Client: The target is a PqqD family protein from an unclassified Domibacillus: MTTYVRKSEADAVELDGEWIILNMEQYTVTTINEVGGFCWELLRDKQTPESIAQAVMKEYDTQGRAVEADIEEFLAHLSRCELVDYERE

The starting nanobody, numbered sequentially along its chain, is: QVKLEESGGGSVQAGGSLRLSCAASGHTIIFYGVGWFRQVPGKEREGVARIELPRGRTWYADSVRDRFTISQDNAKNTVYLQMNSLKLEDTAIYYCTLQGFFSSLEAREYYVWGQGTQVTVSS

A model of the two together, with the target as the first chain:
């Protein structure tokens, strides 16, 4: 089980439904969509792919479809962009 | 392991209509920008229409504005392109795409592509 939390040097602003994440240490800009922004807000605190997926399913109509795989792909991409820390148990 | 299945292509006389479908499996479209591109042989793919879920913001190329409508059916995990008032110049292979949670401006933006469906408009 892996937990994720956003890096302290990464911060975001929302502009017209799009989120812009700045990594102040790497000087990078990353743009994510509305649902990505919802997930980014949750990452203020430690999260698992499952806890994020549950929050997404509560907030959005997923028609009962499991979304954990989508969330895992998102978190992996954030990690590759150096926007989150993770800890494997 | 996302798979996209386009359908609804075919032949139609100018002025007619077609509805294209893009069904996704392995992913839930609510988290994605979903769009249609088209390609005429020997030319580069061009964007036709896009919808960003869940709020449904849309974009259309000027050449199709007011003739094409993109929409979604969340229950079927499917996006549609309703094409009305078709012209000879609309003849192309139409591709459905998903753009993930990221909406980068970089040229190598991650897109998942279907196999394409042929639309042929004749006079």
């Amino acid at each position: 089980m892996t937990t994720y939390v956003r890096k302290s040097e990464a911060d975001a602003v929302e502009l017209d439904g799009e989120w812009i994440i700045l990594n102040m240490e790497q000087y990078t800009v990353t743009t994510i969509n509305e649902v990505g922004g919802f997930c980014w807000e949750l990452l203020r605190d430690k999260q698992t792919p499952e806890s994020i997926a549950q929050a997404v399913m509560k907030e959005y109509d997923t028609q009962g479809r499991a979304v954990e795989a989508d969330i895992e792909e998102f978190l992996a991409h954030l990690s590759r962009c150096e926007l989150v820390d993770y800890e494997r148990e | 392991q996302v798979k996209l299945e386009e359908s609804g292509g075919g032949s139609v006389q100018a002025g007619g209509s077609l509805r294209l479908s893009c069904a996704a499996s392995g992913h839930t479209i609510i988290f994605y920008g979903v769009g249609w591109f088209r390609q005429v042989p020997g030319k580069e793919r061009e964007g036709v229409a896009r919808i960003e879920l869940p709020r449904g913001r849309t974009w259309y190329a000027d050449s199709v504005r007011d003739r094409f409508t993109i929409s979604q059916d969340n229950a079927k995990n499917t996006v549609y392109l309703q094409m009305n008032s078709l012209k000879l110049e609309d003849t192309a292979i139409y591709y459905c795409t998903l753009q993930g949670f990221f909406s980068s401006l970089e040229a190598r933006e991650y897109y998942v592509w279907g196999q394409g469906t042929q639309v042929t408009v004749s006079s």

All structures and binding effects here come from computation rather than measurement.

What does Phe31→Leu/Leu105→Asp do to the nanobody?

Consultant: The predicted effect is positive, and this becomes the template. In CDR1, Leu31 keeps the backbone hydrogen bond to target Asn33 and the contacts with target Val35, Val56 and Val67, while trading Thr62 for Asp70. Leucine may suit that nonpolar patch better, but CDR3 position 105, which has no lasting contact either way, could also contribute.

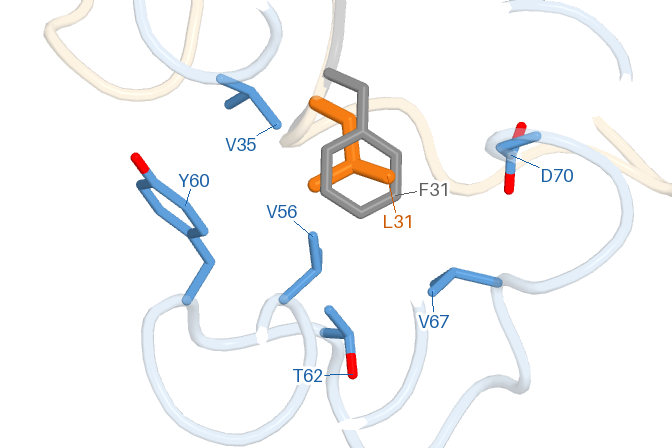
Phe31→Leu near target Val35, Val56 and Val67, with the old side chain gray, the new one orange and target residues blue. In every panel, a dashed line is a polar contact in that particular model; the description keeps to bonds found in a majority of the models.

Client: What about Leu31→Ser/Tyr32→Leu?

Consultant: It underperforms badly in silico, with no reliable bound arrangement. Serine would cover little of the target's valines, and leucine cannot replace Tyr32's hydrogen bond to target Asp70. Either loss could be responsible.

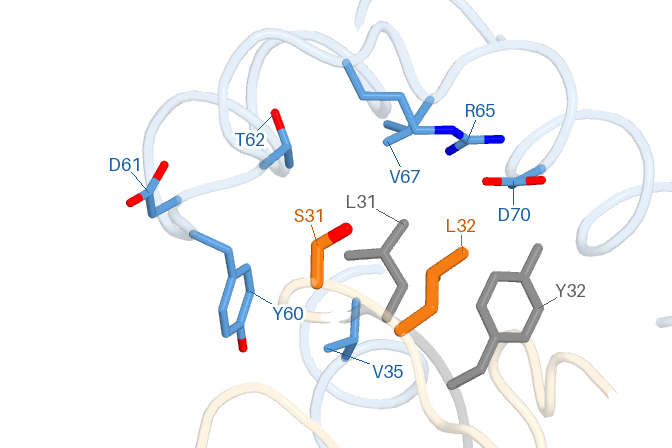
Leu31→Ser/Tyr32→Leu with target Val35, Val67 and Asp70.

Client: And Leu31→Asn/Arg55→Lys?

Consultant: Predicted binding is much weaker, and the nanobody's placement is again uncertain. Lysine retains the charge that CDR2's Arg55 pairs with target Glu34, though perhaps not its hydrogen bond to the target Asp16 backbone. A polar residue at 31 is common to both setbacks, which suggests the valine patch needs a hydrophobic partner.

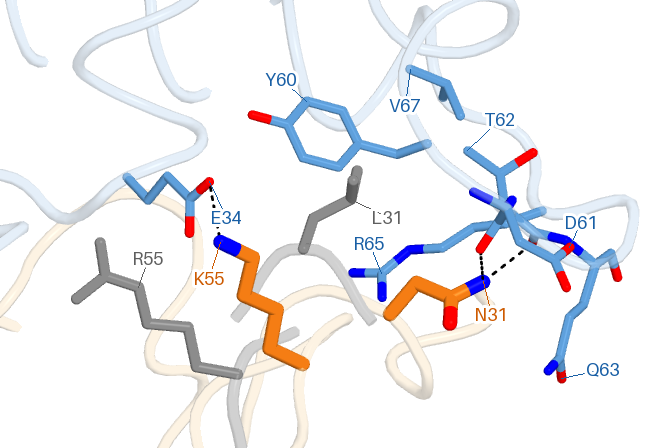
Leu31→Asn/Arg55→Lys with target Glu34, Tyr60 and Val67.

Client: How does Gly26→Leu/Tyr110→Trp fare?

Consultant: It is computed to be unfavorable. Gly26 in CDR1 grazes target Asp70 and Tyr110 in CDR3 rests against target His77, but neither larger replacement finds a steady partner. The binder's Phe101 also loses contact with target Asp70.

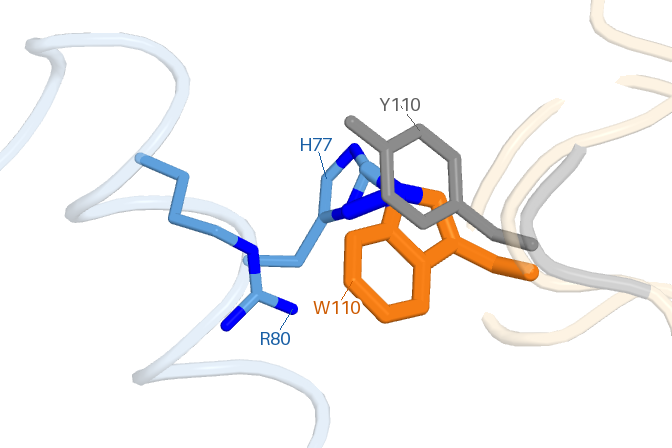
Tyr110→Trp with target His77 and Arg80.

Client: What happens with Tyr110→Asn/Tyr111→Ser?

Consultant: This outperforms the template in silico and replaces it. Neither new CDR3 residue holds onto the target, so Tyr110's contact with target His77 appears dispensable. Binder Ser103 gains contact with target Thr31, while Leu31 loses target Val56. These shifts do not clearly explain the gain.

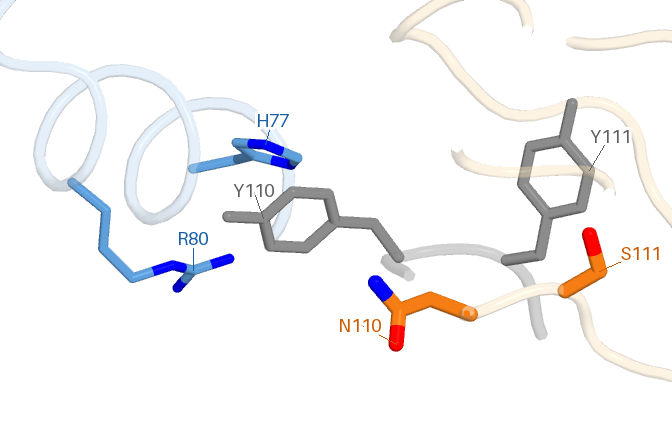
Tyr110→Asn/Tyr111→Ser with target His77 and Arg80.

Client: Next is Ile30→Ser/Pro54→Gly/Ser104→Gly.

Consultant: That is expected to reduce affinity sharply. Ser30 exchanges contact with target Thr62 for a hydrogen bond to the target Asp61 backbone. Gly54 only skims target Glu34 and Tyr60, where proline sat snugly, and Gly104 adds little. Binder Leu31 loses its bond to target Asn33, and Arg57 its salt bridge to target Asp16. New bonds elsewhere apparently fail to compensate.

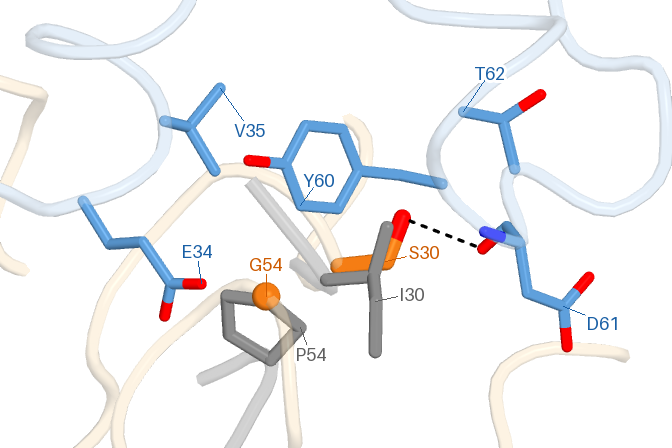
Ile30→Ser/Pro54→Gly with target Glu34, Tyr60, Asp61 and Thr62.

Client: And Ile30→Ser/Phe101→Pro?

Consultant: The predicted effect is strongly negative, and no dependable complex emerges. In the template, Phe101 of CDR3 lies against target Val35, Asp70 and Phe74 and bonds backbone to backbone with target Asn33. Proline has neither an aromatic ring nor a backbone NH, making it a plausible cause, though Ile30's contact is altered too.

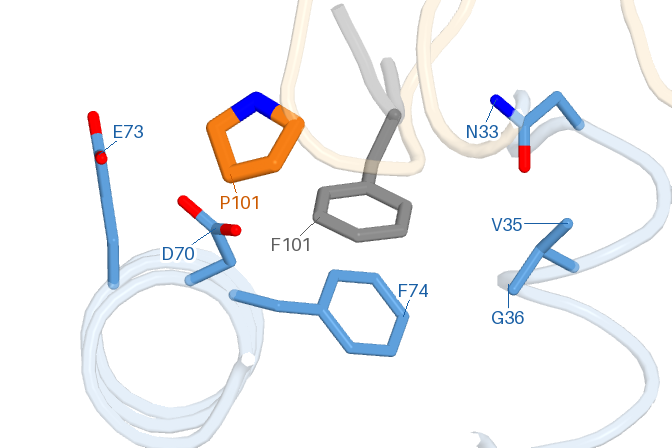
Phe101→Pro with target Asn33, Val35, Asp70 and Phe74.

Client: What about Phe101→Pro/Ser104→Gly?

Consultant: This is computed to be highly unfavorable. Pro101 touches target Glu73 in place of all the phenylalanine's partners, and binder Phe102 loses target Thr30 and Leu78. Gly104 gains a backbone bond to target Thr31, but the loop seems to have lost too much hydrophobic contact on this template.

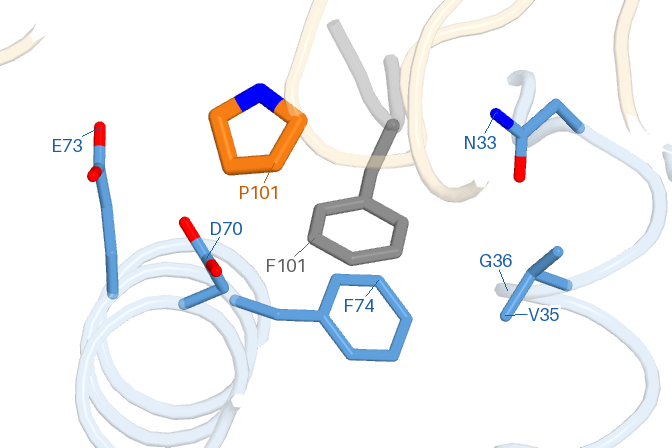
Phe101→Pro with target Asn33, Val35, Glu73 and Phe74.

Client: How does Tyr32→Arg/Pro54→Gln/Phe102→Pro compare?

Consultant: Predicted binding is far weaker. Arg32 forms salt bridges with target Asp70 and Glu73, but Gln54 keeps only target Tyr60. Pro102 retains target Ile32 and Phe74 while giving up Thr30, His77 and Leu78. The new charge pairs probably cannot offset that emptier hydrophobic site and the other lost contacts.

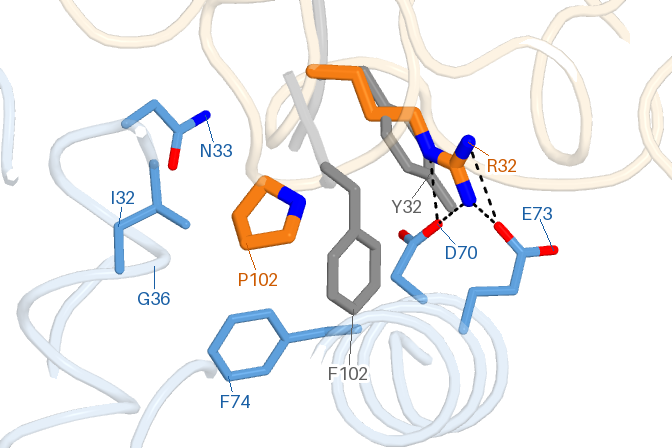
Phe102→Pro/Tyr32→Arg with target Ile32, Asp70, Glu73 and Phe74, the old binder laid onto the new pose.

Client: And Pro54→Asp/Phe101→Leu/Ser103→Gly?

Consultant: It underperforms severely in silico, without a trustworthy binding mode. Asp54 would put negative charge beside target Glu34, Leu101 offers less surface to target Phe74, and Gly103 may loosen the backbone pairing with target Thr31. Their effects cannot be separated.

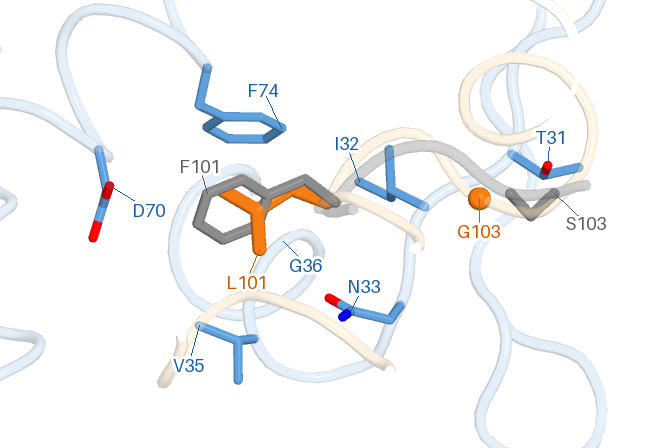
Phe101→Leu/Ser103→Gly with target Thr31, Asn33 and Phe74.

Client: What comes of Gly33→Asn/Leu53→Gly/Pro54→Gly?

Consultant: It is expected to enhance affinity and becomes the template. The binder's new Asn33 hydrogen-bonds to the target's own Asn33, where glycine had no stable contact. The CDR2 glycines only brush the target around Glu34 and Val35, while binder Leu31 gains target Val56 and Tyr60, and His27 bonds to target Glu73. A slimmer CDR2 may let CDR1 settle differently.

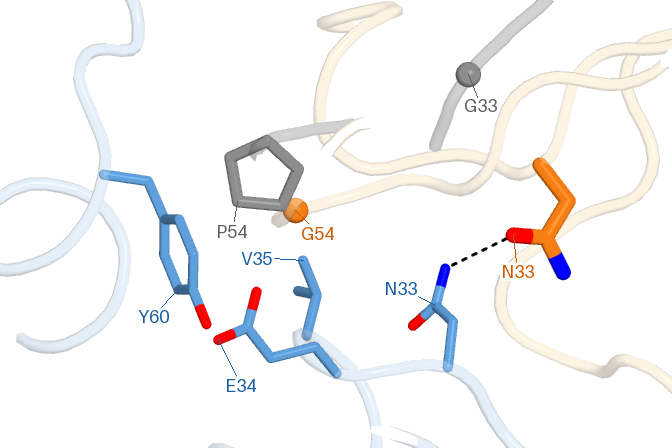
Pro54→Gly/Gly33→Asn with target Asn33, Glu34, Val35 and Tyr60.

Client: What about Tyr32→Lys/Phe102→Met?

Consultant: Predicted binding is essentially unchanged, so the template stays. Met102 reaches the same target residues as phenylalanine, including Ile32, Phe74 and Leu78, suggesting that a large flexible hydrophobe can serve here. Lys32 replaces the hydrogen bond to target Asp70 with salt bridges to Asp70 and Glu73, while binder His27 loses its bond to that glutamate.

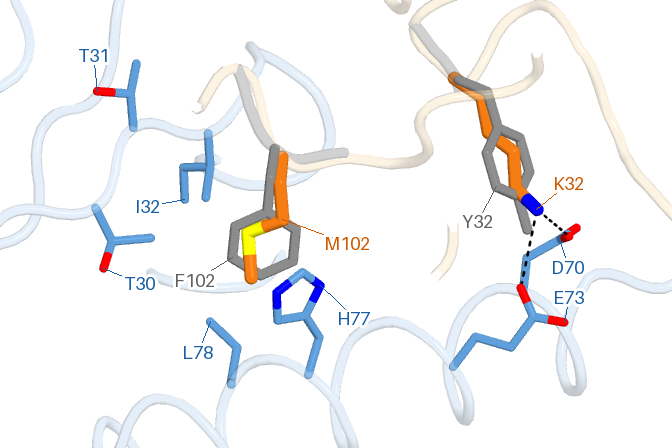
Phe102→Met/Tyr32→Lys with target Ile32, Asp70, Glu73 and Leu78.

Client: And Ile30→Ser/Phe101→Pro/Ser104→Gly?

Consultant: The predicted effect is neutral, and the template stands. Pro101 sits against target Glu73 and Phe74, while binder Phe102 takes over the backbone bond to target Asn33. Ser30 and Gly104 bond to the backbones of target Asp61 and Thr31, respectively. That handover within CDR3 may explain why proline is tolerated here, unlike in the earlier trials.

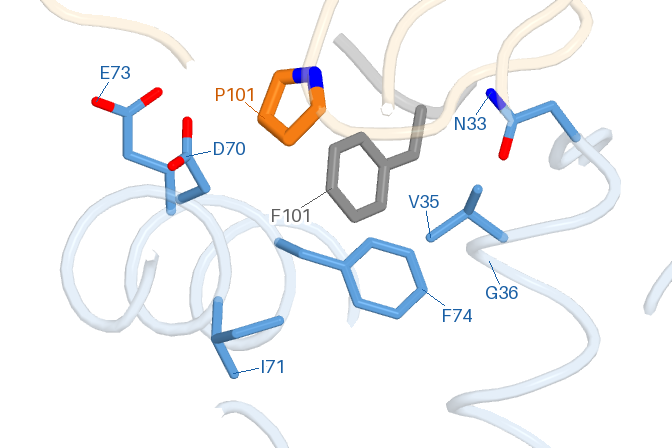
Phe101→Pro with target Asn33, Glu73 and Phe74.

Client: What does Asn33→Gly/Gly54→Pro do?

Consultant: It is computed to be very unfavorable. Pro54 contacts target Val35 and Tyr60, but Gly33 cannot keep the bond to target Asn33, and binder Arg55 loses its backbone bond to target Glu34. Gly53 is still present, so it seems insufficient alone to explain the earlier gain.

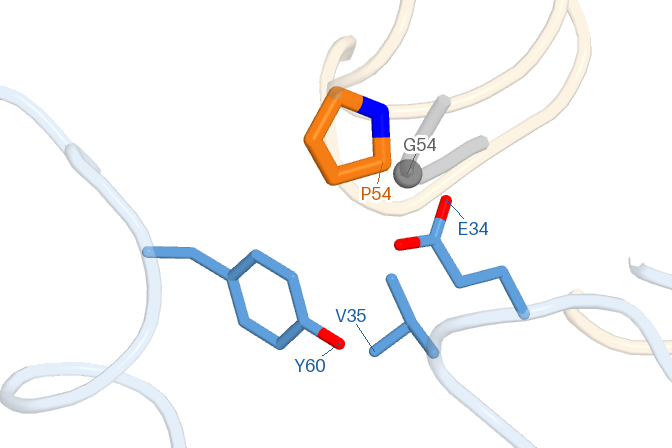
Gly54→Pro with target Glu34, Val35 and Tyr60.

Client: How about Gly53→Thr/Arg55→Tyr?

Consultant: This underperforms in silico. Thr53 finds no lasting partner, and Tyr55 keeps the backbone bond to target Glu34 but loses the close side-chain contact and the positive charge suited to this acidic region. Binder Leu31 also slips away from target Val56 and Tyr60.

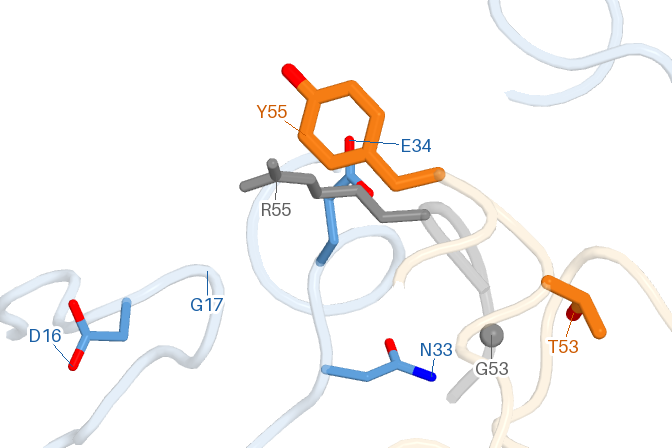
Arg55→Tyr/Gly53→Thr with target Asp16, Asn33 and Glu34.

Client: And Thr28→His/Leu31→Trp?

Consultant: Predicted binding is weaker, despite broader contact. In CDR1, His28 bonds to the target Thr62 backbone, and Trp31 reaches target Cys39 and Ile71 and bonds to Asp70. However, binder Tyr32 loses target Asp70, and His27 loses target Glu73. The larger residues may displace their neighbors.

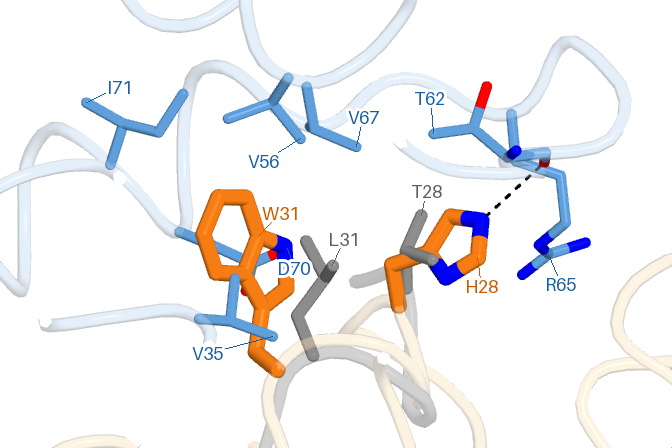
Leu31→Trp/Thr28→His with target Val35, Thr62, Asp70 and Ile71.

Client: What is the result of Gly53→Asn/Arg57→Lys?

Consultant: It is expected to reduce affinity greatly. Asn53 bonds to target Asn33, but the binder's Asn33 loses that bond, and Leu31 again leaves target Val56 and Tyr60. Lys57 in CDR2 keeps the salt bridge to target Asp16 without arginine's backbone bond. Crowding at 53 would fit the threonine trial too, though neither trial isolates it.

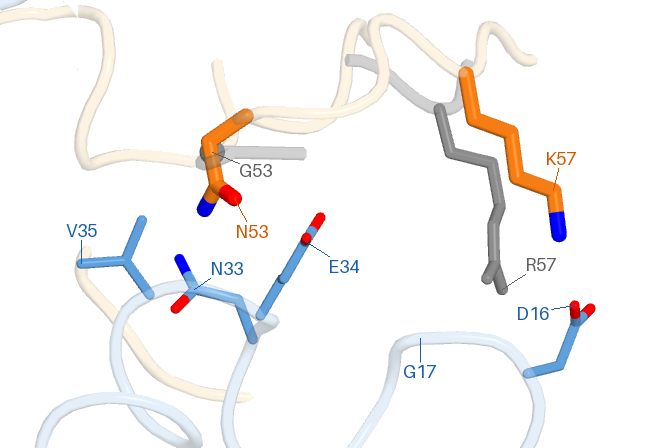
Gly53→Asn/Arg57→Lys with target Asp16, Asn33 and Val35.

Client: And Ile30→Ser/Gly53→Ala/Glu106→Leu?

Consultant: The predicted effect is positive, making this the template. Ser30 bonds to the backbone of target Asp61, which isoleucine only grazed, and framework Asn74 gains contact with that aspartate. Ala53 touches the target as lightly as glycine, and CDR3 position 106 has no steady contact before or after. Binder Asn33 loses its bond to target Asn33, so that bond appears optional. No single mutation can take the credit.

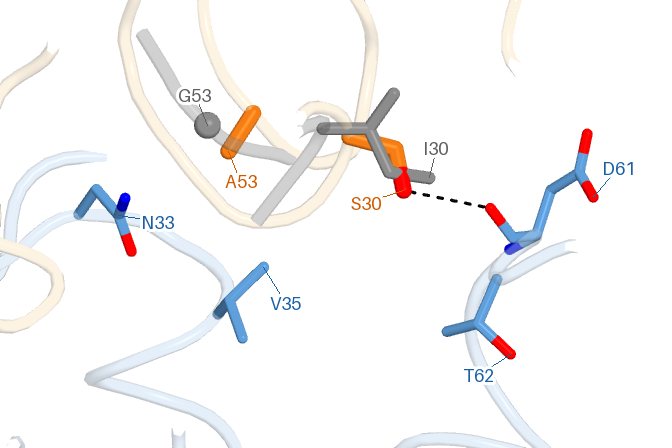
Gly53→Ala/Ile30→Ser with target Asn33, Val35, Asp61 and Thr62.

Client: Which design is best overall?

Consultant: That last template, whose predicted binding is far stronger than the starting nanobody's, with a confidently modelled interface. It carries Ile30→Ser/Phe31→Leu/Gly33→Asn/Leu53→Ala/Pro54→Gly/Leu105→Asp/Glu106→Leu/Tyr110→Asn/Tyr111→Ser.

Its sequence is: QVKLEESGGGSVQAGGSLRLSCAASGHTISLYNVGWFRQVPGKEREGVARIEAGRGRTWYADSVRDRFTISQDNAKNTVYLQMNSLKLEDTAIYYCTLQGFFSSDLARENSVWGQGTQVTVSS

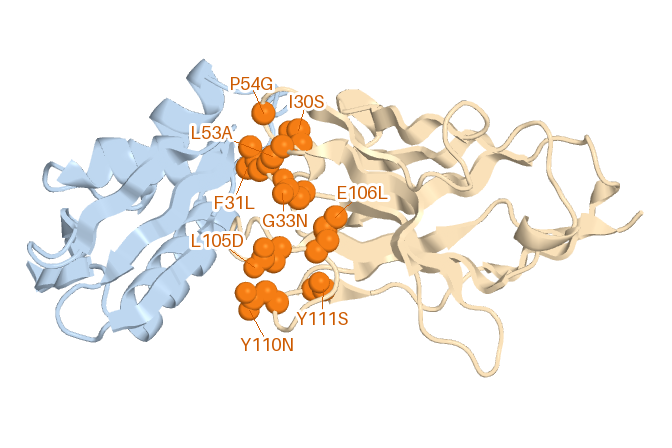
The final complex, with the target pale blue, the binder pale orange and side chains that differ from the start as orange spheres.

Client: What does this target want from a binder?

Consultant: The predictions favor hydrophobic side chains against the target's helices. Leucine at binder position 31 covers target Val35, Val56, Tyr60 and Val67, and designs with polar residues or tryptophan there fare worse. The best design also keeps both CDR3 phenylalanines, in shifted places: Phe102 now meets target Val35, Gly36, Ile71 and Phe74 and bonds to the Asn33 backbone, while Phe101 lies against target Glu73 and His77. Binder Ser104 pairs with the strand at target Thr31.

Around that core, they favor hydrogen-bond donors and positive charges facing the acidic surface: binder Tyr32 to target Asp70, His27 to Glu73, Arg55 to Glu34 and Arg57 to Asp16. Binder Ser30 and framework Asn74 engage the target's Asp61 loop. Small residues at binder positions 53 and 54 are favored in combination with Asn33.

They argue against enlarging position 53 beyond alanine, adding bulk that displaces CDR1 contacts, or placing proline at 101 or 102 unless a neighbor can take over the lost interactions. Every trial combines mutations, so these preferences remain inferences that depend on the surrounding loops.